A tyrosine on a helix of the regulatory protein RecX, from Sphingomonadales, offers a binder three things at once: a ring to lean on, a hydroxyl to hydrogen-bond with, and an accessible stretch of backbone. We compare variants of a 69-residue minibinder that covers this tyrosine and its surroundings. Nothing here is measured; all structures and effects on binding are computed.

The target sequence: MKDRSTQKRPAPPLNNRHLRDLALHYVGRYATTKAKLNSYLARKIRERGWTAAETKPDLEALSAEFADLGYIDDAAYAASRARSFARRGYGQRRLEQDLYAAGISDYDAIEARSESAAQLWQSAHAFARRKGIGPYAKETAPPEKRQKQLAAFVRAGHAYDIARKFVETQPGEYVEGDETGT

The starting binder: NEEKDDLEGLDEFFYNLFGKDGKLTEKGKKEARKLIKEIKKALKSDKFSDYDKDYLREWKKYLKDAIKD

Predicted structure:
Amino acid sequence: MKDRSTQKRPAPPLNNRHLRDLALHYVGRYATTKAKLNSYLARKIRERGWTAAETKPDLEALSAEFADLGYIDDAAYAASRARSFARRGYGQRRLEQDLYAAGISDYDAIEARSESAAQLWQSAHAFARRKGIGPYAKETAPPEKRQKQLAAFVRAGHAYDIARKFVETQPGEYVEGDETGT
Amino acid sequence: NEEKDDLEGLDEFFYNLFGKDGKLTEKGKKEARKLIKEIKKALKSDKFSDYDKDYLREWKKYLKDAIKD
Repeated sequence: MKDRSTQKRPAPPLNNRHLRDLALHYVGRYATTKAKLNSYLARKIRERGWTAAETKPDLEALSAEFADLGYIDDAAYAASRARSFARRGYGQRRLEQDLYAAGISDYDAIEARSESAAQLWQSAHAFARRKGIGPYAKETAPPEKRQKQLAAFVRAGHAYDIARKFVETQPGEYVEGDETGT
Repeated sequence: NEEKDDLEGLDEFFYNLFGKDGKLTEKGKKEARKLIKEIKKALKSDKFSDYDKDYLREWKKYLKDAIKD
């Protein structure tokens, strides 16, 4: 006889008030997006169940309401990610992957894409500095290492034309065509 | 979702086409031309997102430049 008596009291099923409280706590703790809030709430409903006494919620309507109230701002989220990615040395493609995973619409990504485009050289500099490439290298890299460095730039989401200029630059030298600050 | 795995490892595959002098080997040139053809097909398909197509366009530029060396 092996009756497992690990006593967990089942959480009561959610209602609209519970769901709204969960949403408020979530947006107060996390920088988030409408899609991320929807996913969180959908998971909570799956885990806890929904009360038979109330109609199931429209999660898109709730997240849209939170956006209208100013608790969520997908465009501001996306723009902040663009600045963070640029500082960390990630290029445009890596930002696009992140925004897609966060459920950012094309409309809400406009400012983030503009920020990323304005920082193409700045982000490439941050990458090269972190990896010790080109102007930031201690000594000229051997030719086969330069190919690995170039591939690493492209994998990090940088444009090939920009990456090539960094990899071809000697330690301590100015990068040809650098548009930082333009 | 692991569909991004279609493009995963492209950087490692590509840089392995180079010899110690930093130039494509003769076998590497053949593989690079083959890969360019595959990229052109992918760019015409609707299988890839716009940002994945942009990634492929950057690799195409790299491959073309490498063949000229």

That tyrosine is RecX Tyr160. The binder's third helix surrounds it with Glu58, Lys61, Tyr62 and Asp65, and lays Tyr51, Tyr55 and Trp59 on nearby target helices. From earlier in the binder chain, Asp11, Tyr15, Phe18 and Gly22 meet the RecX helix carrying Gln147 and Arg155.

Each candidate makes one or more changes to the running best, which is initially the starting binder.

## Candidate 1: positions 18, 51 and 55

Leucine in place of Phe18, glutamate in place of Tyr51 and aspartate in place of Tyr55 make a far worse predicted binder. The original rings rest on RecX: Phe18 on Gln147, Tyr51 on Glu96 and Tyr100, and Tyr55 on Arg93 and Val154. The candidate cannot be placed reliably, so its contacts are unknown. Lost aromatic surface is a plausible cause, and the starting binder stays.

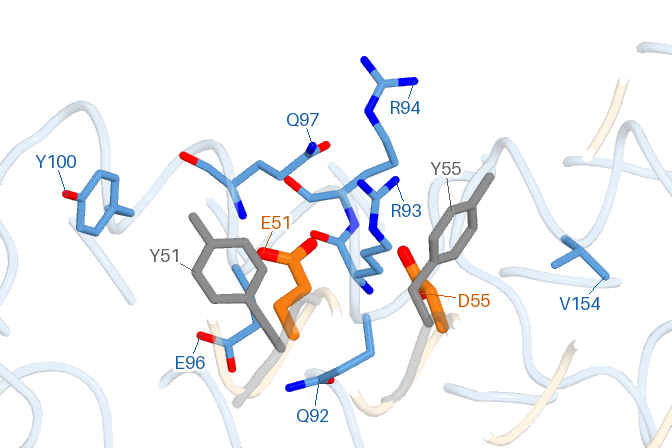
Glutamate 51 and aspartate 55 overlaid on the earlier pose near RecX Arg93, Glu96, Tyr100 and Val154, with old side chains gray, new ones orange and target residues blue. In every panel, a dashed line is a polar contact in that particular model; the description keeps to bonds found in a majority of the models.

## Candidate 2: positions 18, 20 and 65

The variant with glutamine in place of Phe18, alanine in place of Lys20 and lysine in place of Asp65 shows a large loss in predicted affinity. Lys20 only grazes the target, but Asp65 hydrogen-bonds to RecX Tyr160 and forms a salt bridge with its Arg164. Lysine might repel that arginine, though no dependable pose confirms this. All three changes are dropped.

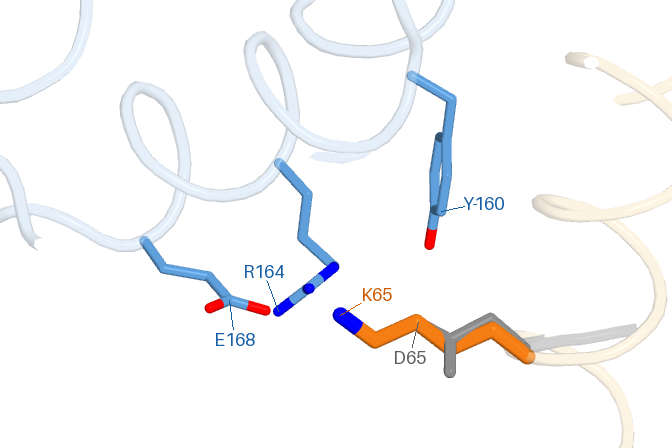
Lysine in place of Asp65, overlaid near RecX Tyr160, Arg164 and Glu168.

## Candidate 3: position 11

For methionine in place of Asp11, the computed effect on binding is a large decrease. Asp11 sits in a loop, touching RecX Ala151 and pairing with the charge of RecX Arg155. The missing charge or the longer, greasy side chain could be responsible; without a trustworthy new pose we cannot separate them. Asp11 stays.

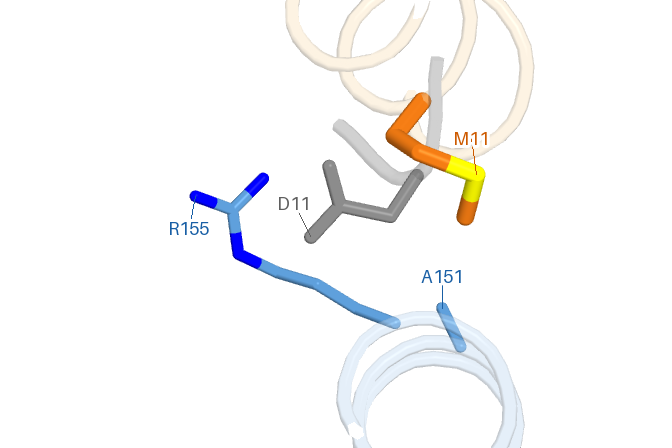
Methionine in place of Asp11, overlaid near RecX Ala151 and Arg155.

## Candidate 4: position 51

According to the prediction, the variant with threonine in place of Tyr51 binds worse than the running best, and it is set aside. Its placement is uncertain, but short, branched threonine probably cannot cover RecX Glu96 and Tyr100 as the ring does. It is also less at home in a helix.

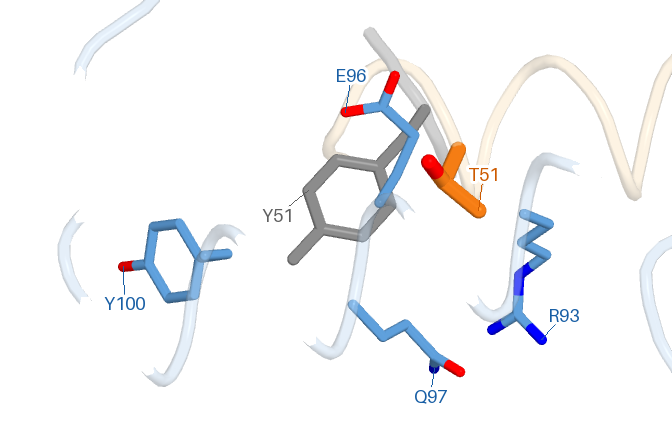
Threonine in place of Tyr51, overlaid near RecX Glu96 and Tyr100.

## Candidate 5: positions 11, 15 and 52

Glutamate in place of Asp11, isoleucine in place of Tyr15 and glycine in place of Asp52 weaken modelled binding, and none is kept. No clear pose emerges. Position 11 retains its charge, but the ring lying on RecX Gln147 and Lys148 is gone. Asp52 has no lasting target contact, yet glycine there could loosen the third helix.

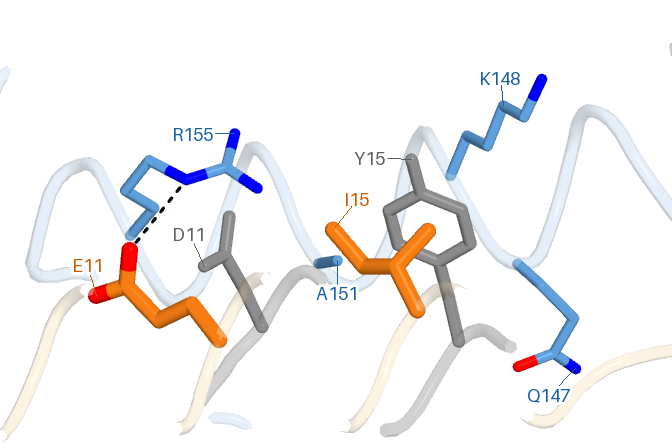
Glutamate 11 and isoleucine 15 near RecX Gln147, Lys148, Ala151 and Arg155.

## Candidate 6: positions 15, 51 and 59

With leucine in place of Tyr15 and phenylalanine in place of both Tyr51 and Trp59, predicted binding comes out weaker than for the running best, which stands. Trp59 covers RecX Ala151 and Val154, a nonpolar patch that a smaller ring may fill less well. The new geometry is unresolved, and either tyrosine change could also contribute.

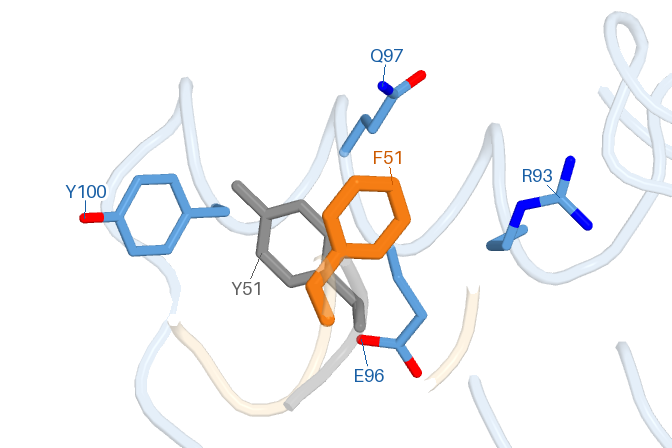
Phenylalanine in place of Tyr51 near RecX Glu96 and Tyr100.

## Candidate 7: position 62

Tryptophan in place of Tyr62 makes essentially no difference to predicted binding. The tyrosine hydrogen-bonds to both backbone and side chain of RecX Gln147 and lies against RecX Leu150 and Tyr160. Tryptophan loses the backbone bond but spreads onto the target's Gln147 and Ala151, while binder Asp11 leaves that alanine. Gains and losses seem to cancel, and Tyr62 stays.

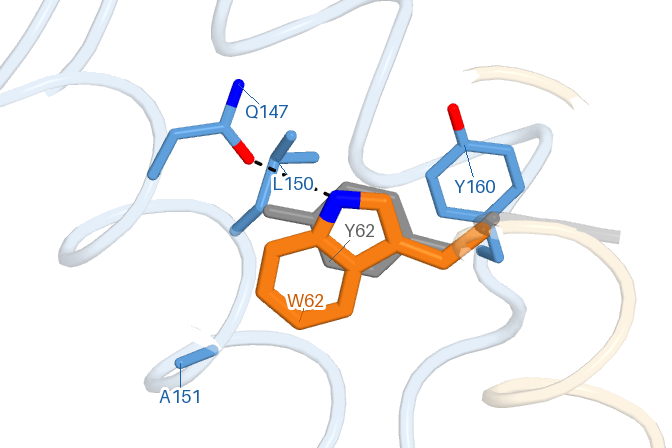
Tryptophan in place of Tyr62 among RecX Gln147, Leu150, Ala151 and Tyr160.

## Candidate 8: positions 11, 22 and 52

The variant carrying glycine in place of Asp11, isoleucine in place of Gly22 and glutamine in place of Asp52 shows a large loss in computed affinity and is discarded. It lacks the acid that pairs with RecX Arg155. Isoleucine may also distort the loop where the Gly22 backbone bonds to RecX Gln147, although there is no reliable structure to check.

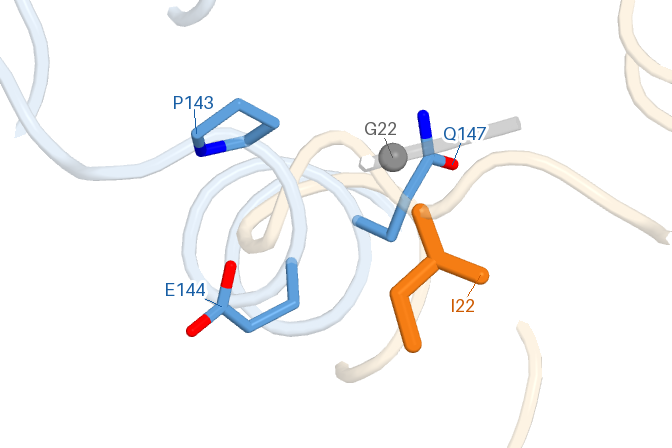
Isoleucine in place of Gly22, overlaid near RecX Pro143, Glu144 and Gln147.

## Candidate 9: positions 11, 18 and 22

For threonine in place of Asp11, tyrosine in place of Phe18 and serine in place of Gly22, the predicted effect is a decrease in binding. Each puts a hydroxyl at a loop position that faced RecX Arg155 or Gln147. Where these groups end up is unclear, so contacts do not explain the result. None carries forward.

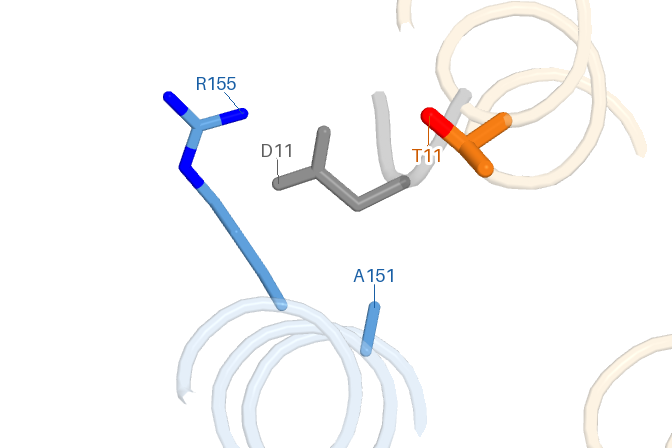
Threonine in place of Asp11, overlaid near RecX Ala151 and Arg155.

## Candidate 10: positions 51, 52 and 58

The variant with arginine in place of Tyr51, glutamate in place of Asp52 and tryptophan in place of Glu58 is predicted to bind worse than the running best. Glu58 hydrogen-bonds to the backbone of RecX Tyr160, presumably as an acceptor, a role tryptophan's side chain cannot fill. Losing the Tyr51 ring may matter too. The pose is uncertain, and the changes are dropped.

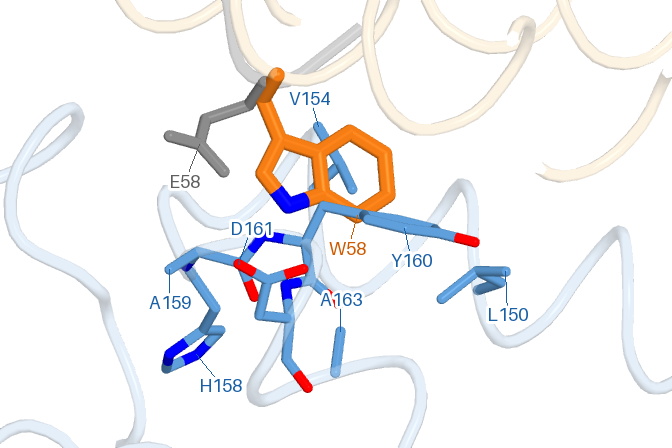
Tryptophan in place of Glu58, overlaid near RecX Val154, Ala159 and Tyr160.

## Candidate 11: positions 7, 52 and 61

Alanine in place of Leu7, histidine in place of Asp52 and glutamate in place of Lys61 greatly weaken predicted binding and are not retained. Of the original three, only Lys61 steadily touches the target, at Tyr160. Glutamate there may be repelled by neighbouring RecX Asp161, though this candidate cannot be positioned with confidence.

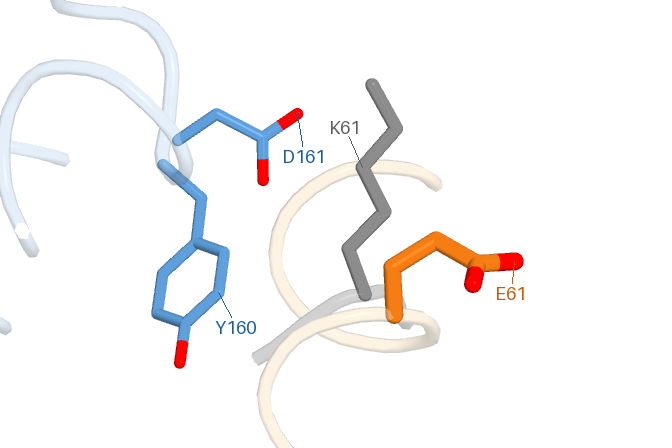
Glutamate in place of Lys61, overlaid near RecX Tyr160 and Asp161.

## Candidate 12: positions 11, 47 and 51

With phenylalanine in place of Asp11, glutamate in place of Lys47 and leucine in place of Tyr51, modelled binding comes out far weaker than for the running best. No convincing pose results. Lys47 has no regular partner on RecX, so suspicion falls on greasy bulk beside RecX Arg155 and the missing ring against RecX Tyr100. The starting binder remains.

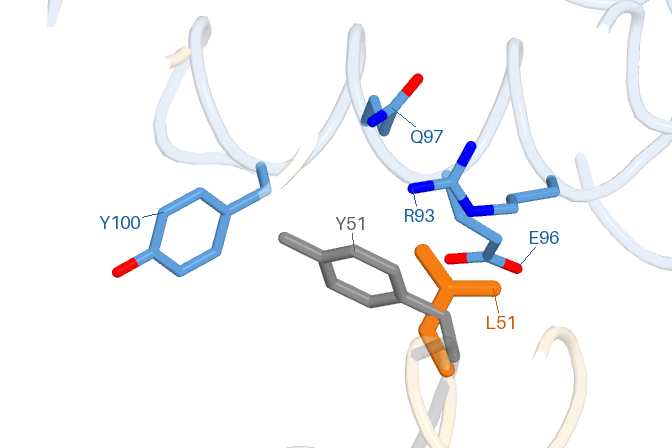
Leucine in place of Tyr51, overlaid near RecX Glu96 and Tyr100.

## Candidate 13: positions 11, 15 and 69

Proline in place of Asp11, glutamate in place of Tyr15 and lysine in place of Asp69 make a far better predicted binder, which becomes the running best. Pro11 rests on RecX Arg155 without the old salt bridge. Glu15 only brushes RecX Lys148, and Lys69, at the previously unengaged chain end, skims RecX Gln147.

The whole binder shifts. Its Tyr51 now hydrogen-bonds to RecX Asp106 and Arg113 and lies against that arginine. Meanwhile, binder Gly22 and Tyr62 each lose a hydrogen bond to RecX Gln147, and binder Tyr55 leaves RecX Val154. The gain may come from this new seating, but no single change can take the credit. Evidently an acid at position 11 is dispensable in this setting.

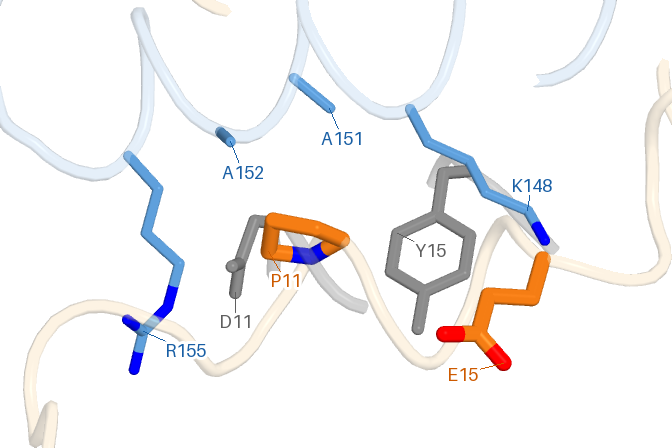
Proline 11 and glutamate 15 near RecX Lys148, Ala151 and Arg155, with the old binder overlaid.

## Candidate 14: position 4

The variant with phenylalanine in place of Lys4 shows a loss in predicted affinity, so lysine stays. Neither residue holds a target contact from this loop. Elsewhere, binder Glu58 stops leaning on RecX Arg93, which suggests an indirect effect whose route the contacts do not reveal.

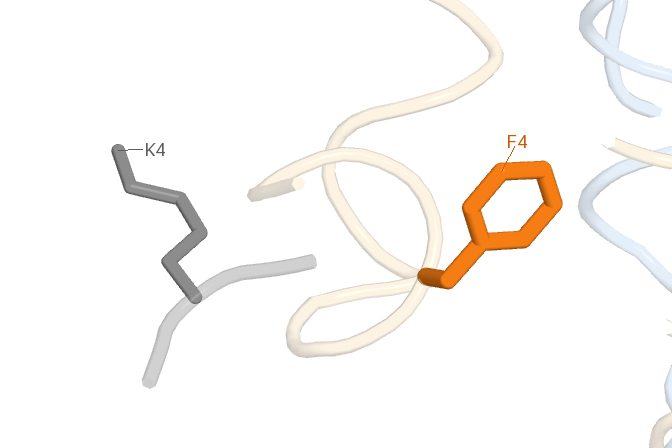
Phenylalanine in place of Lys4, with no target residue close enough to draw.

## Candidate 15: position 8

For leucine in place of Glu8, the computed effect on binding is an increase, and the change joins the running best. This loop position trades a faint touch on RecX Arg155 for one on RecX Gln97. Binder Pro11 leaves the arginine, while binder Glu15 forms a salt bridge with it and settles against RecX Ala151. Removing one acid may free the arginine to pair with a better-placed one.

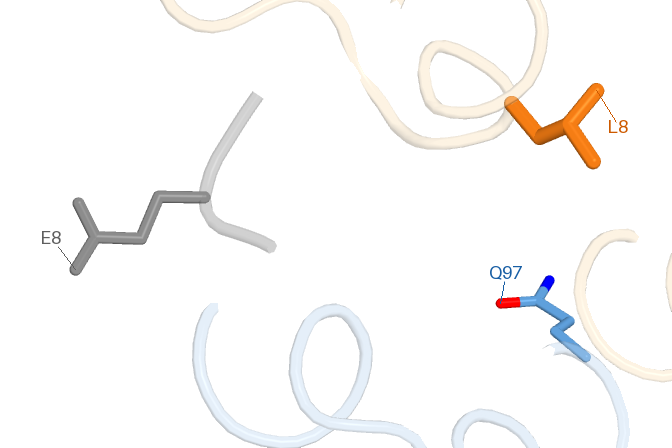
Leucine in place of Glu8 near RecX Gln97, with the old binder overlaid.

## Candidate 16: position 11

According to the prediction, the variant with phenylalanine in place of Pro11 binds far worse than the running best. Pro11 now has no persistent target contact and the candidate has no dependable pose, so contacts offer no explanation. Compact, rigid proline may support a loop shape that a bulky ring upsets. Proline stays.

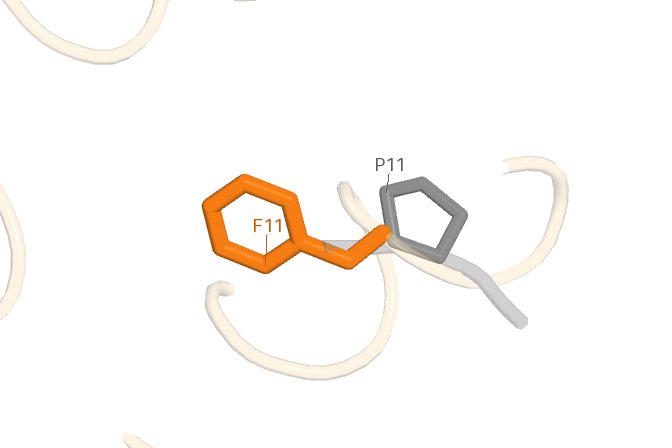
Phenylalanine in place of Pro11, overlaid on the earlier pose with no target residue in range.

## Candidate 17: position 4

Phenylalanine in place of Lys4, now alongside Leu8, weakens predicted binding and is left behind. Position 4 again makes no stable contact, but binder Glu15 slips off RecX Lys148, and binder Tyr55 loses a hydrogen bond to the backbone of RecX Arg155. The effect again appears indirect.

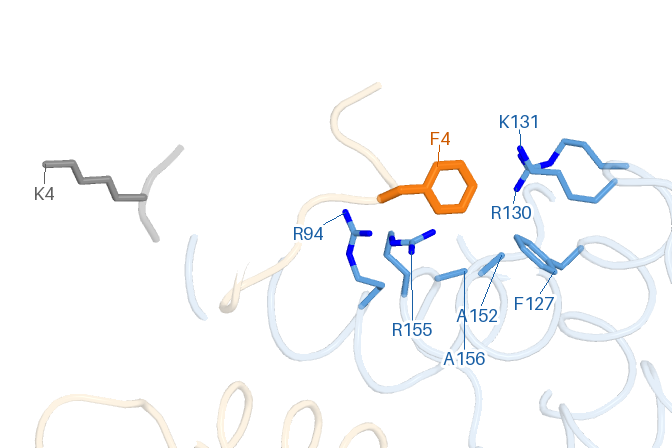
Phenylalanine in place of Lys4, shown with RecX Arg94, Phe127, Arg130 and Arg155.

## What RecX wants from a binder

The best design overall is candidate 15, which carries Leu8, Pro11, Glu15 and Lys69 and is predicted to bind far better than the start.

Its sequence: NEEKDDLLGLPEFFENLFGKDGKLTEKGKKEARKLIKEIKKALKSDKFSDYDKDYLREWKKYLKDAIKK

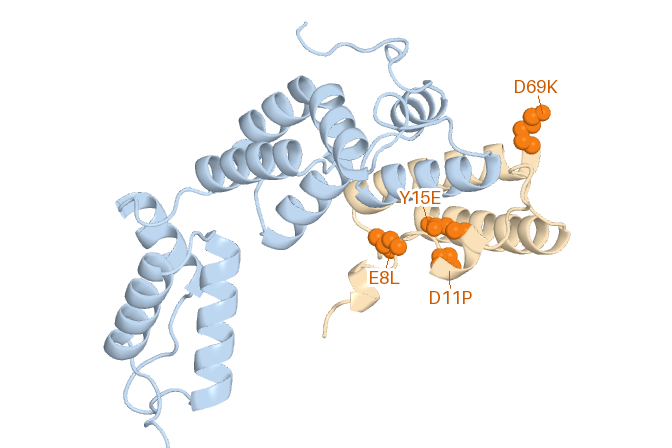
The final complex, with RecX pale blue, the binder pale orange and side chains that differ from the start as orange spheres.

The predictions favor an aromatic face on the binder's third helix. Tyr51 offers a ring to RecX Glu96 and Tyr100 and a hydroxyl to RecX Asp106 and Arg113. Tyr55 lies along the target's Arg93, Gln97 and Arg155, while Trp59 and Tyr62 cover its nonpolar Leu150, Ala151 and Val154. Tryptophan serves about equally well at position 62.

Around RecX Tyr160, they favor complementary polar side chains. Binder Glu58 bonds to its backbone and pairs with RecX Arg93, Lys61 rests on it and pairs with RecX Asp161, and Asp65 bonds to its hydroxyl. Earlier in the binder, the preferred combination is glutamate at 15 facing RecX Arg155, phenylalanine at 18 on RecX Gln147, and leucine at 8 and proline at 11 in the loop.

The predictions argue against large hydrophobic residues at binder position 11, phenylalanine at 4 and giving up the tyrosine at 51. Charge reversals at 61 and 65 also look unfavorable, though these appear only alongside other changes.